Our target was the mini-circle protein from the Terrabacteria group, or possibly one domain of it: MAATLADLGDDLANRRPDLPGANSAYVIVTHCLGVMEFWGGHVIADRAITRDRDAEFVAHGPVADLISRVRVQRTRLDADLASYDGAAPPRGSLDGRRREGDEEFTRTQGGVLMHIYEELAQHRGHLDLTADLVRKEHP

We started from this 80-residue minibinder: SWRKLLLDIRKEIEKSLSKKERKKVRKKFKQFIELVEYSKKEGINPKRIKESIKNFLFGIYGEKGVELAEKHFKRNSDLN

The predicted pose of the binder on its target:
Amino acid sequence: MAATLADLGDDLANRRPDLPGANSAYVIVTHCLGVMEFWGGHVIADRAITRDRDAEFVAHGPVADLISRVRVQRTRLDADLASYDGAAPPRGSLDGRRREGDEEFTRTQGGVLMHIYEELAQHRGHLDLTADLVRKEHP
Amino acid sequence: SWRKLLLDIRKEIEKSLSKKERKKVRKKFKQFIELVEYSKKEGINPKRIKESIKNFLFGIYGEKGVELAEKHFKRNSDLN
Repeated sequence: MAATLADLGDDLANRRPDLPGANSAYVIVTHCLGVMEFWGGHVIADRAITRDRDAEFVAHGPVADLISRVRVQRTRLDADLASYDGAAPPRGSLDGRRREGDEEFTRTQGGVLMHIYEELAQHRGHLDLTADLVRKEHP
Repeated sequence: SWRKLLLDIRKEIEKSLSKKERKKVRKKFKQFIELVEYSKKEGINPKRIKESIKNFLFGIYGEKGVELAEKHFKRNSDLN
């Protein structure tokens, strides 16, 4: 993620492809950070967090700031996993989430961690195409 | 076409999913198919498009999703 942002630079990373509803690279990466903060921080580690999911989808700014946030979030995830036990239940509350198709992966910390990885992989597919498109549209 | 390839893969994945899961998967595929079709229109390298599809499908269906992608790539070896 950081290398892709660095290659794009401030202008391209904040451009949306010329496709209705498309997200910029900046938005996609910001959303991935929110995924890691919620599932890793709140759910696995029971860490107090703040997340505004809607704000992720309108995020923009300098690439250097977002790269710094990626590095911080990676460090936070490592700390969140310091007492990780894949067979144990999640430490954080899921009261509002248990009923909307989250029941299977939220039974254990291992399921939640796999969900994080799957979400990042899914969005990596979007990120790679988005970066290629904006580079081609703005050579 | 990439759209047909992705829709065929989605249909295979849906066979193992509940009604709720199918709705979520269909929404995710719709957004991604539009991005893939647009990428082809803009001349993005098919090799790059295949890599993005594999990452996306790993996120949807894990390693089996990647296997389905590679199987369908072989069956549709024309410029996709």

The site was a helical stretch of the target from Glu118 to Glu137, flanked by loops carrying Asp18, Leu19 and Glu100 to Glu103. The binder met it with its second and third helices and the loop between them. Every structure and outcome here was computed, and none came from an experiment. Each step changed the parent sequence, meaning the best design up to that point, and was judged against it.

## Step 1: Positions 21, 35 and 39

E21D + L35Q + S39A ranked worse, and the variant had no reliable binding pose. In the parent, binder Leu35 lay against target Leu19, His126 and Leu129, while Ser39 only grazed the target and Glu21 made no lasting contact. A polar glutamine on that largely hydrophobic patch was the likeliest problem, though the replacements were not tested separately.

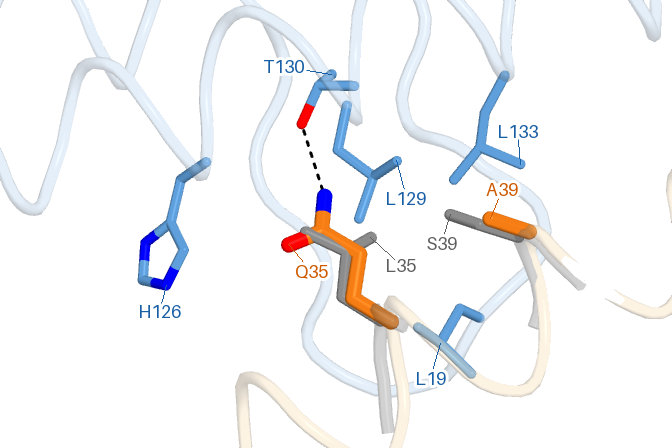
L35Q and S39A near target Leu19, His126, Leu129 and Leu133, with old side chains gray, new ones orange and target residues blue. Here and below, any dashes link polar atoms that lie close in one sampled model; the text follows the consensus of the predictions, so the two can differ.

## Step 2: Positions 24, 42 and 44

K24R + E42Y + I44K was predicted to be strongly deleterious, and no dependable pose emerged. Ile44, in the binder's loop, had rested on target Asp132, Leu133 and Lys136, with binder Glu42 also against Leu133. Lysine at 44 may have given up hydrophobic packing while bringing a positive charge up to Lys136.

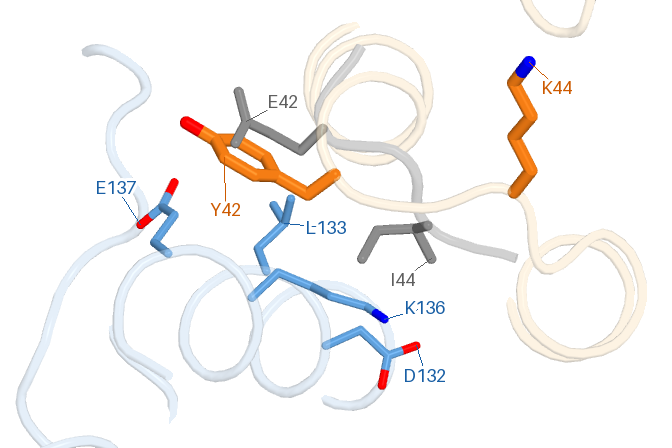
E42Y and I44K beside target Asp132, Leu133, Lys136 and Glu137.

## Step 3: Positions 24 and 28

K24N + K28L gave a poorer predicted binder, whose placement was uncertain. Binder Lys28 had formed a salt bridge with target Glu119 and leaned on Gln122, and Lys24 had brushed Glu100 and Asp102. Removing two positive charges from this acidic neighborhood plausibly cost some attraction.

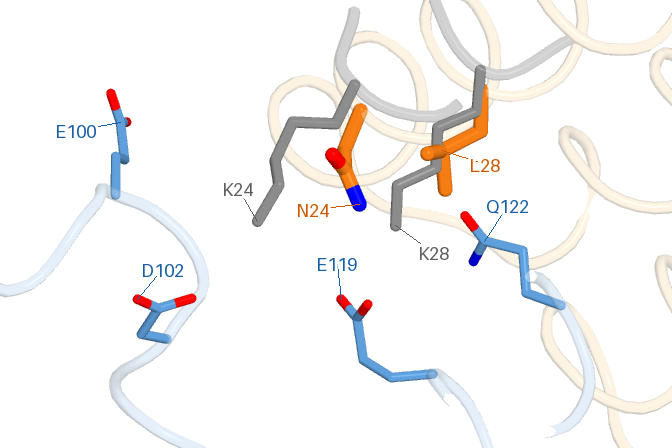
K28L and K24N with target Glu100, Asp102, Glu119 and Gln122.

## Step 4: Positions 24, 39 and 44

K24Y + S39Y + I44Q ranked far worse, again without a trustworthy pose. The binder's small Ser39 had sat at the edge of target Leu129 and Leu133, where a tyrosine might not have fitted. Ile44 also gave way to a polar side chain, so either crowding or lost packing could have been responsible.

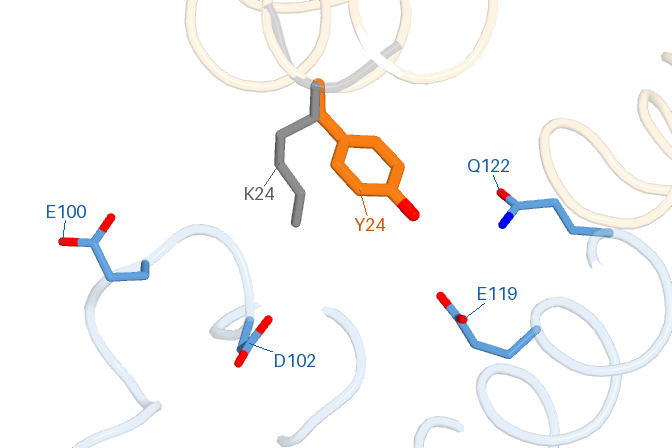
K24Y, laid onto the earlier design's pose, near target Glu100, Asp102, Glu119 and Gln122.

## Step 5: Positions 38 and 52

Y38H + S52A was predicted to be beneficial and became the parent sequence. Like the tyrosine, binder His38 hydrogen-bonded to the backbone of target Asp18 and to Glu137, and packed against Asp18, Leu19 and Leu133. Ala52 kept serine's place on target Gly125 and Leu129, while binder Leu35 lost touch with Leu19.

So the contacts did not explain the gain. Alanine favors helices and needs no hydrogen-bond partner, which may have suited this close approach.

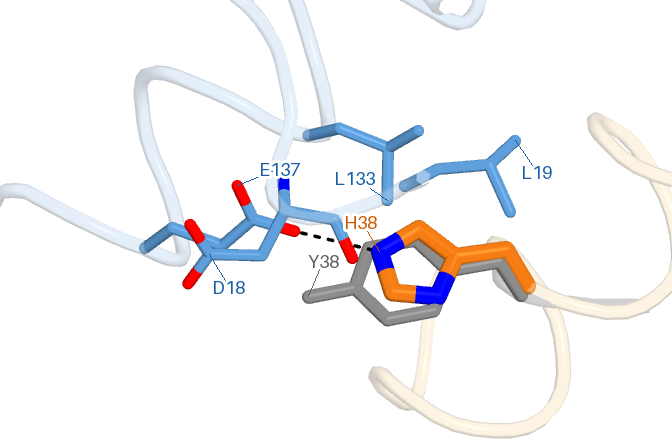
Y38H among target Asp18, Leu19, Leu133 and Glu137.

## Step 6: Positions 32 and 48

F32L + R48E was expected to hurt badly. Binder Phe32 had covered target Gly125, His126 and Leu129, but the smaller leucine held no steady contact. Binder Arg48 had formed a salt bridge with target Asp132, and glutamate put a like charge there instead. Binder Ile44 also came away from Leu133. A new contact between binder Phe58 and target Tyr117 evidently did not compensate.

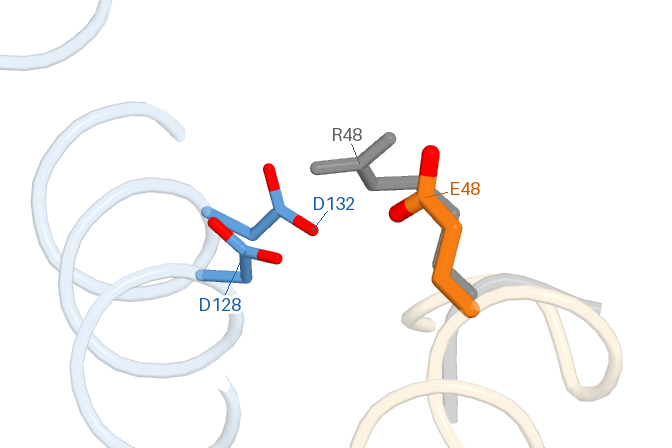
R48E beside target Asp128 and Asp132.

## Step 7: Positions 20, 32 and 38

With K20Y + F32T + H38I, we had a much poorer predicted binder. Binder Thr32 hydrogen-bonded to target His126 but lost the ring's packing. Ile38, whose side chain cannot hydrogen-bond, kept only its contact with target Leu133, and Tyr20 rested on Glu100 as the lysine had. Elsewhere, binder Glu34 reached Leu19 and Ile44 left Leu133. The new hydrogen bond seemed a poor trade for the losses at 32 and 38.

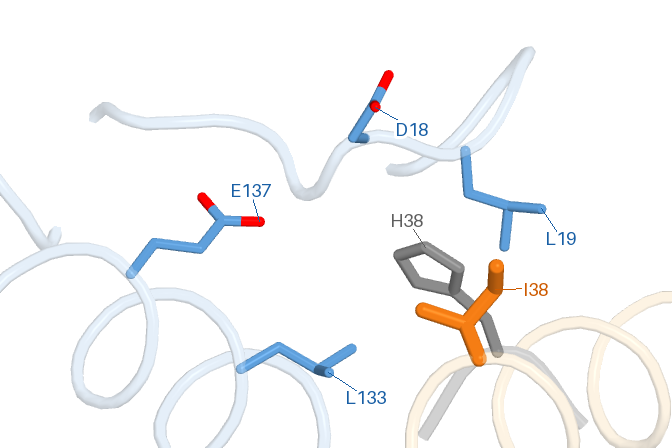
H38I with target Asp18, Leu19, Leu133 and Glu137.

## Step 8: Positions 55, 56 and 58

N55H + F56W + F58L ranked better, and all three replacements were carried forward. In the binder's third helix, Asn55 had only skimmed the surface, whereas His55 packed against target Arg124. Trp56 kept phenylalanine's contact with target Gln122 and added both packing and a hydrogen bond with His126. Tryptophan offers a broader ring and an NH donor, which plausibly suited this partly polar surface.

Leu58 stayed on target Ala121. Nearby, the backbone of binder Gly59 gained a hydrogen bond to Gln122, and Ile60 settled against the same residue. The credit belonged to the set as a whole.

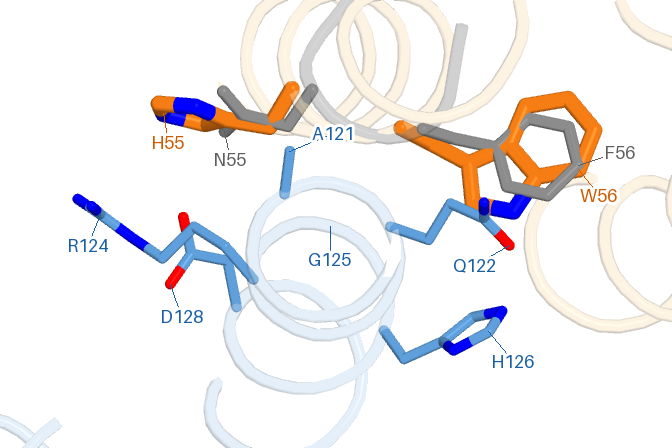
F56W and N55H near target Gln122, Arg124, Gly125 and His126.

## Step 9: Positions 28, 42 and 59

K28R + E42Q + G59I was expected to be a far weaker binder, and its pose was unresolved. Binder Lys28 and the Gly59 backbone had both hydrogen-bonded to target Gln122, and a branched isoleucine may have obstructed that approach. Glutamine at 42 removed a like charge near target Glu137, but any benefit was hidden in this combination.

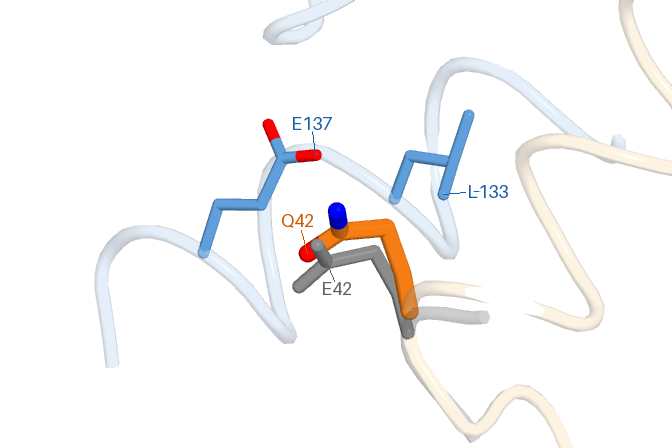
E42Q next to target Leu133 and Glu137.

## Step 10: Positions 20, 35 and 60

K20Y + L35R + I60V ranked far below the parent sequence, with no convincing pose. Binder Leu35 had packed against target His126 and Leu129, where a long, charged arginine would probably be costly to bury. Valine also shortened the side chain that had rested on target Gln122.

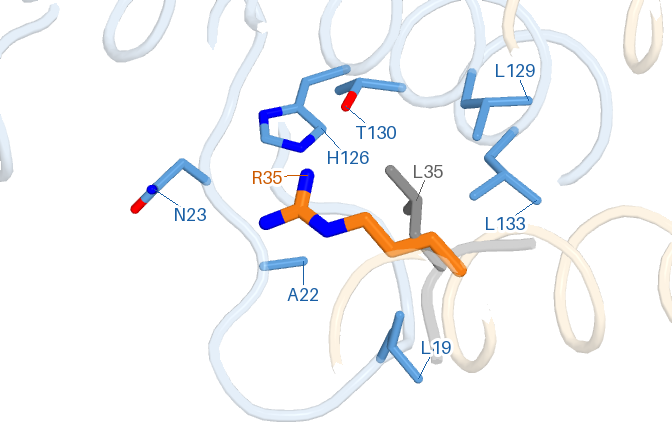
L35R near target Leu19, His126, Leu129 and Leu133.

## Step 11: Positions 35, 36 and 58

L35V + V36T + L58I was predicted to be highly deleterious. The replaced binder residues looked little affected: Val35 touched target Leu19, His126 and Leu129, Thr36 still grazed Leu129, and Ile58 reached Tyr117 as well as Ala121. But binder Trp56 lost its hydrogen bond to His126, and Gly59 and Ile60 lost their hold on Gln122. The new side chains all branch next to the backbone, which may have shifted the helices.

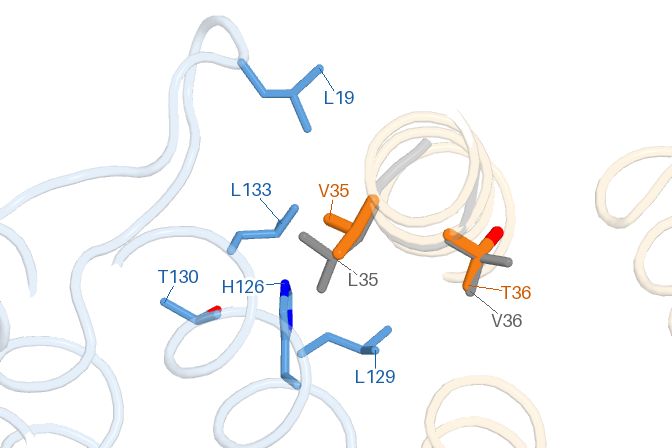
L35V and V36T near target Leu19, His126, Leu129 and Leu133.

## Step 12: Positions 38, 43 and 48

H38R + G43D + R48D ranked much worse. Binder Arg38 made a salt bridge with target Glu137 but let go of Asp18, and Asp43, like the glycine, hardly touched Lys136. Asp48 turned the salt bridge with target Asp132 into a meeting of like charges, echoing step 6 and offering a likely cause. Binder Leu35 regained Leu19, while Gly59 lost its bond to Gln122.

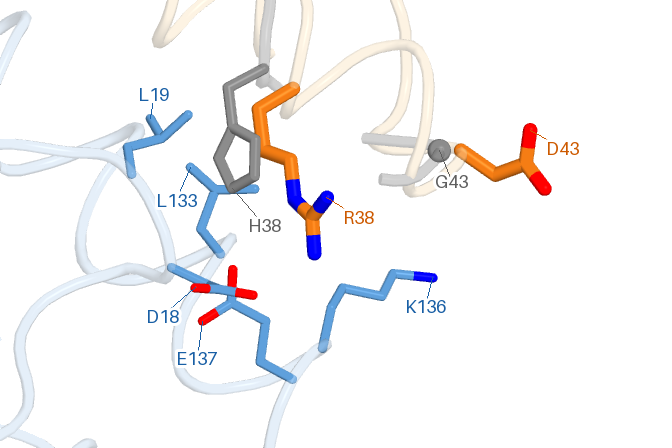
H38R and G43D with target Asp18, Leu19, Leu133, Lys136 and Glu137.

## Step 13: Positions 32, 35 and 48

F32T + L35Y + R48F made a far poorer predicted binder that could not be placed reliably. It altered both binder residues that shared target His126 and Leu129 along the second helix, shrinking one and enlarging the other. It also removed the charge that paired with target Asp132. Any of these could have mattered.

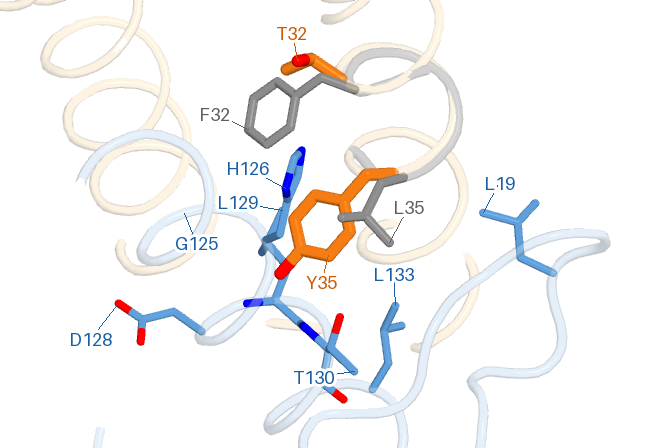
L35Y and F32T, laid onto the earlier design's pose, near target Leu19, Gly125, His126 and Leu129.

## Step 14: Positions 38 and 49

H38Y + I49V was expected to hurt. The restored binder Tyr38 kept histidine's packing and its bond to target Glu137, but here lacked the bond to the Asp18 backbone. Val49 remained marginal to target Leu129, and binder Leu35 regained Leu19. This hinted that histidine fitted better, although tyrosine had made that backbone bond in the starting design, and the valine could have contributed.

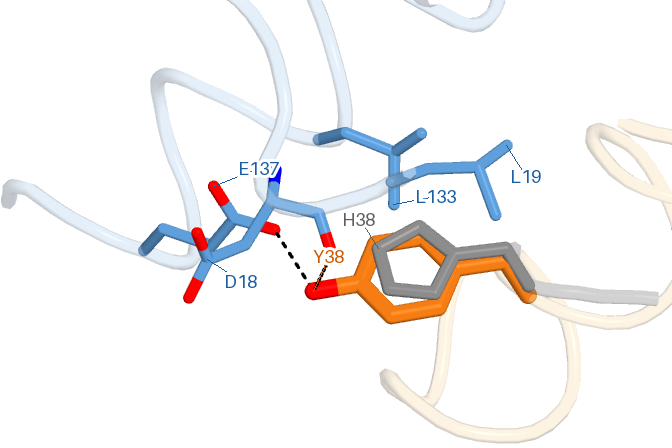
H38Y among target Asp18, Leu19, Leu133 and Glu137.

## Step 15: Positions 24, 34 and 42

K24L + E34Q + E42K was expected to be a stronger binder and became the new parent sequence. Binder Glu42 had sat uncomfortably near target Glu137. Lysine kept the packing on Leu133 and Glu137, removed that like-charge pairing and added a salt bridge to target Asp18. This was the most plausible source of the gain, since binder Gln34 still only brushed Leu19 and Leu24 gave up a salt bridge that Lys24 had by then formed with target Asp102.

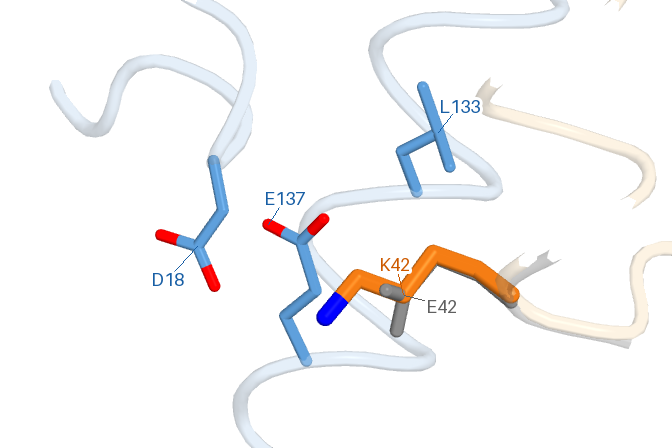
E42K with target Asp18, Leu133 and Glu137.

## Step 16: Positions 24, 38 and 55

L24I + H38R + H55E was predicted to be severely deleterious. Binder Arg38 formed a salt bridge with target Asp18, but lost Leu19 and Glu137, and binder Lys42 lost its own bridge to Asp18. Glu55 packed on target Arg124 and Gly125, and Ile24 made only glancing contacts. As in step 12, arginine held just one side of the Asp18–Glu137 gap, and here it may also have competed with Lys42.

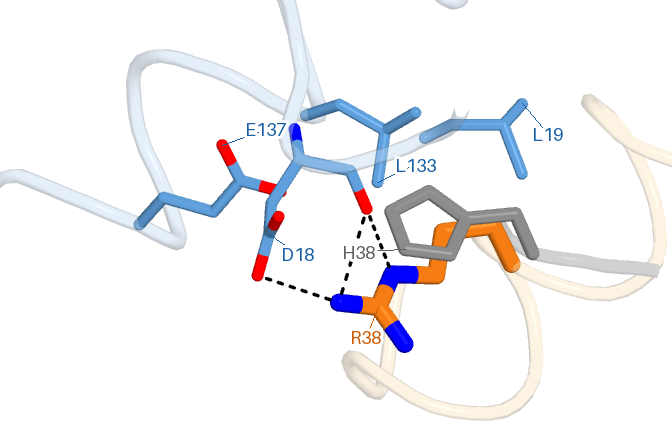
H38R near target Asp18, Leu19, Leu133 and Glu137.

## Step 17: Positions 61, 77 and 78

Y61G + S77P + D78E ranked better and was carried forward. Binder position 61 lay in the third helix and the other two in the terminal loop, and none had a steady target contact before or after. The interface therefore offered no explanation, though an effect on the binder's own conformation was possible.

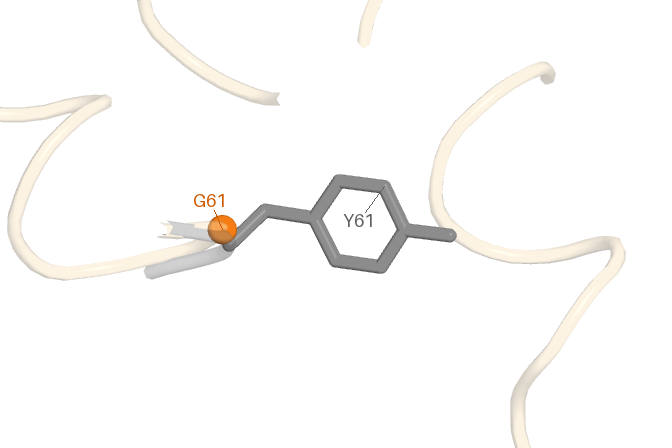
Y61G, with no target residue close enough to be drawn.

## Step 18: Positions 35, 52 and 56

L35E + A52Y + W56H was expected to be a much weaker binder, and no credible pose was found. Glutamate put a charge where binder Leu35 had met target His126 and Leu129. Tyrosine probably overfilled Ala52's space against Gly125 and Leu129, and histidine offered a smaller ring than Trp56 had laid across Gln122 and His126.

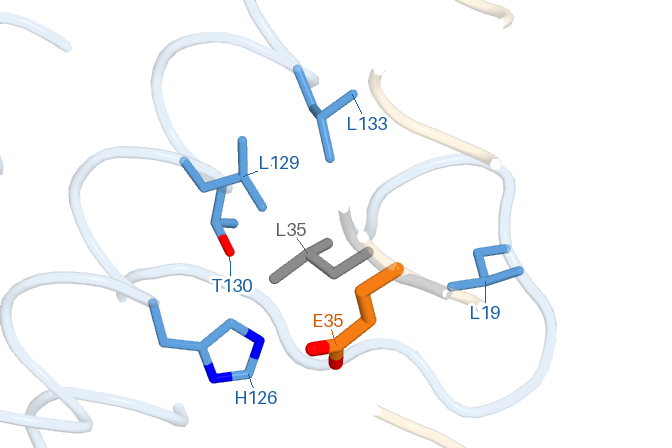
L35E near target Leu19, His126, Leu129 and Leu133.

## What the predictions favored

The best design came from step 17 and combined the replacements of steps 5, 8, 15 and 17. It ranked far better than the start, with a confidently modelled interface.

Its sequence was: SWRKLLLDIRKEIEKSLSKKERKLVRKKFKQFIQLVEHSKKKGINPKRIKEAIKHWLLGIGGEKGVELAEKHFKRNPELN

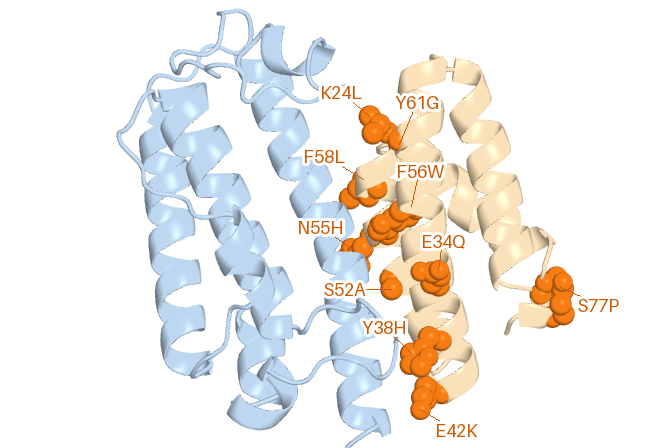
The whole final complex, with the target pale blue, the binder pale orange and side chains that differ from the start as orange spheres.

Because replacements always came in groups, each preference was an inference. At the center, the predictions favored hydrophobic cover for target His126 and Leu129, from binder Phe32 and Leu35, with a small Ala52 against Gly125 and Leu129. Binder Trp56 supplied a broad, hydrogen-bonding ring at His126. Around it, His55 met target Arg124, Leu58 met Ala121, and Gly59 and Ile60 held Gln122.

Toward the edges, they favored binder His38 spanning target Asp18 and Glu137, and a hydrophobic Ile44 on Leu133. The target's acidic residues were matched by positive charges: Lys42 at Asp18, Arg48 at Asp132 and, in the final model, Lys20 at Glu103.

The choices to avoid, on these predictions, were an acid at binder position 48, a smaller residue at 32, anything tried in place of Leu35, arginine or isoleucine at 38, polar residues at 44, and bulk at 39, 52 or 59.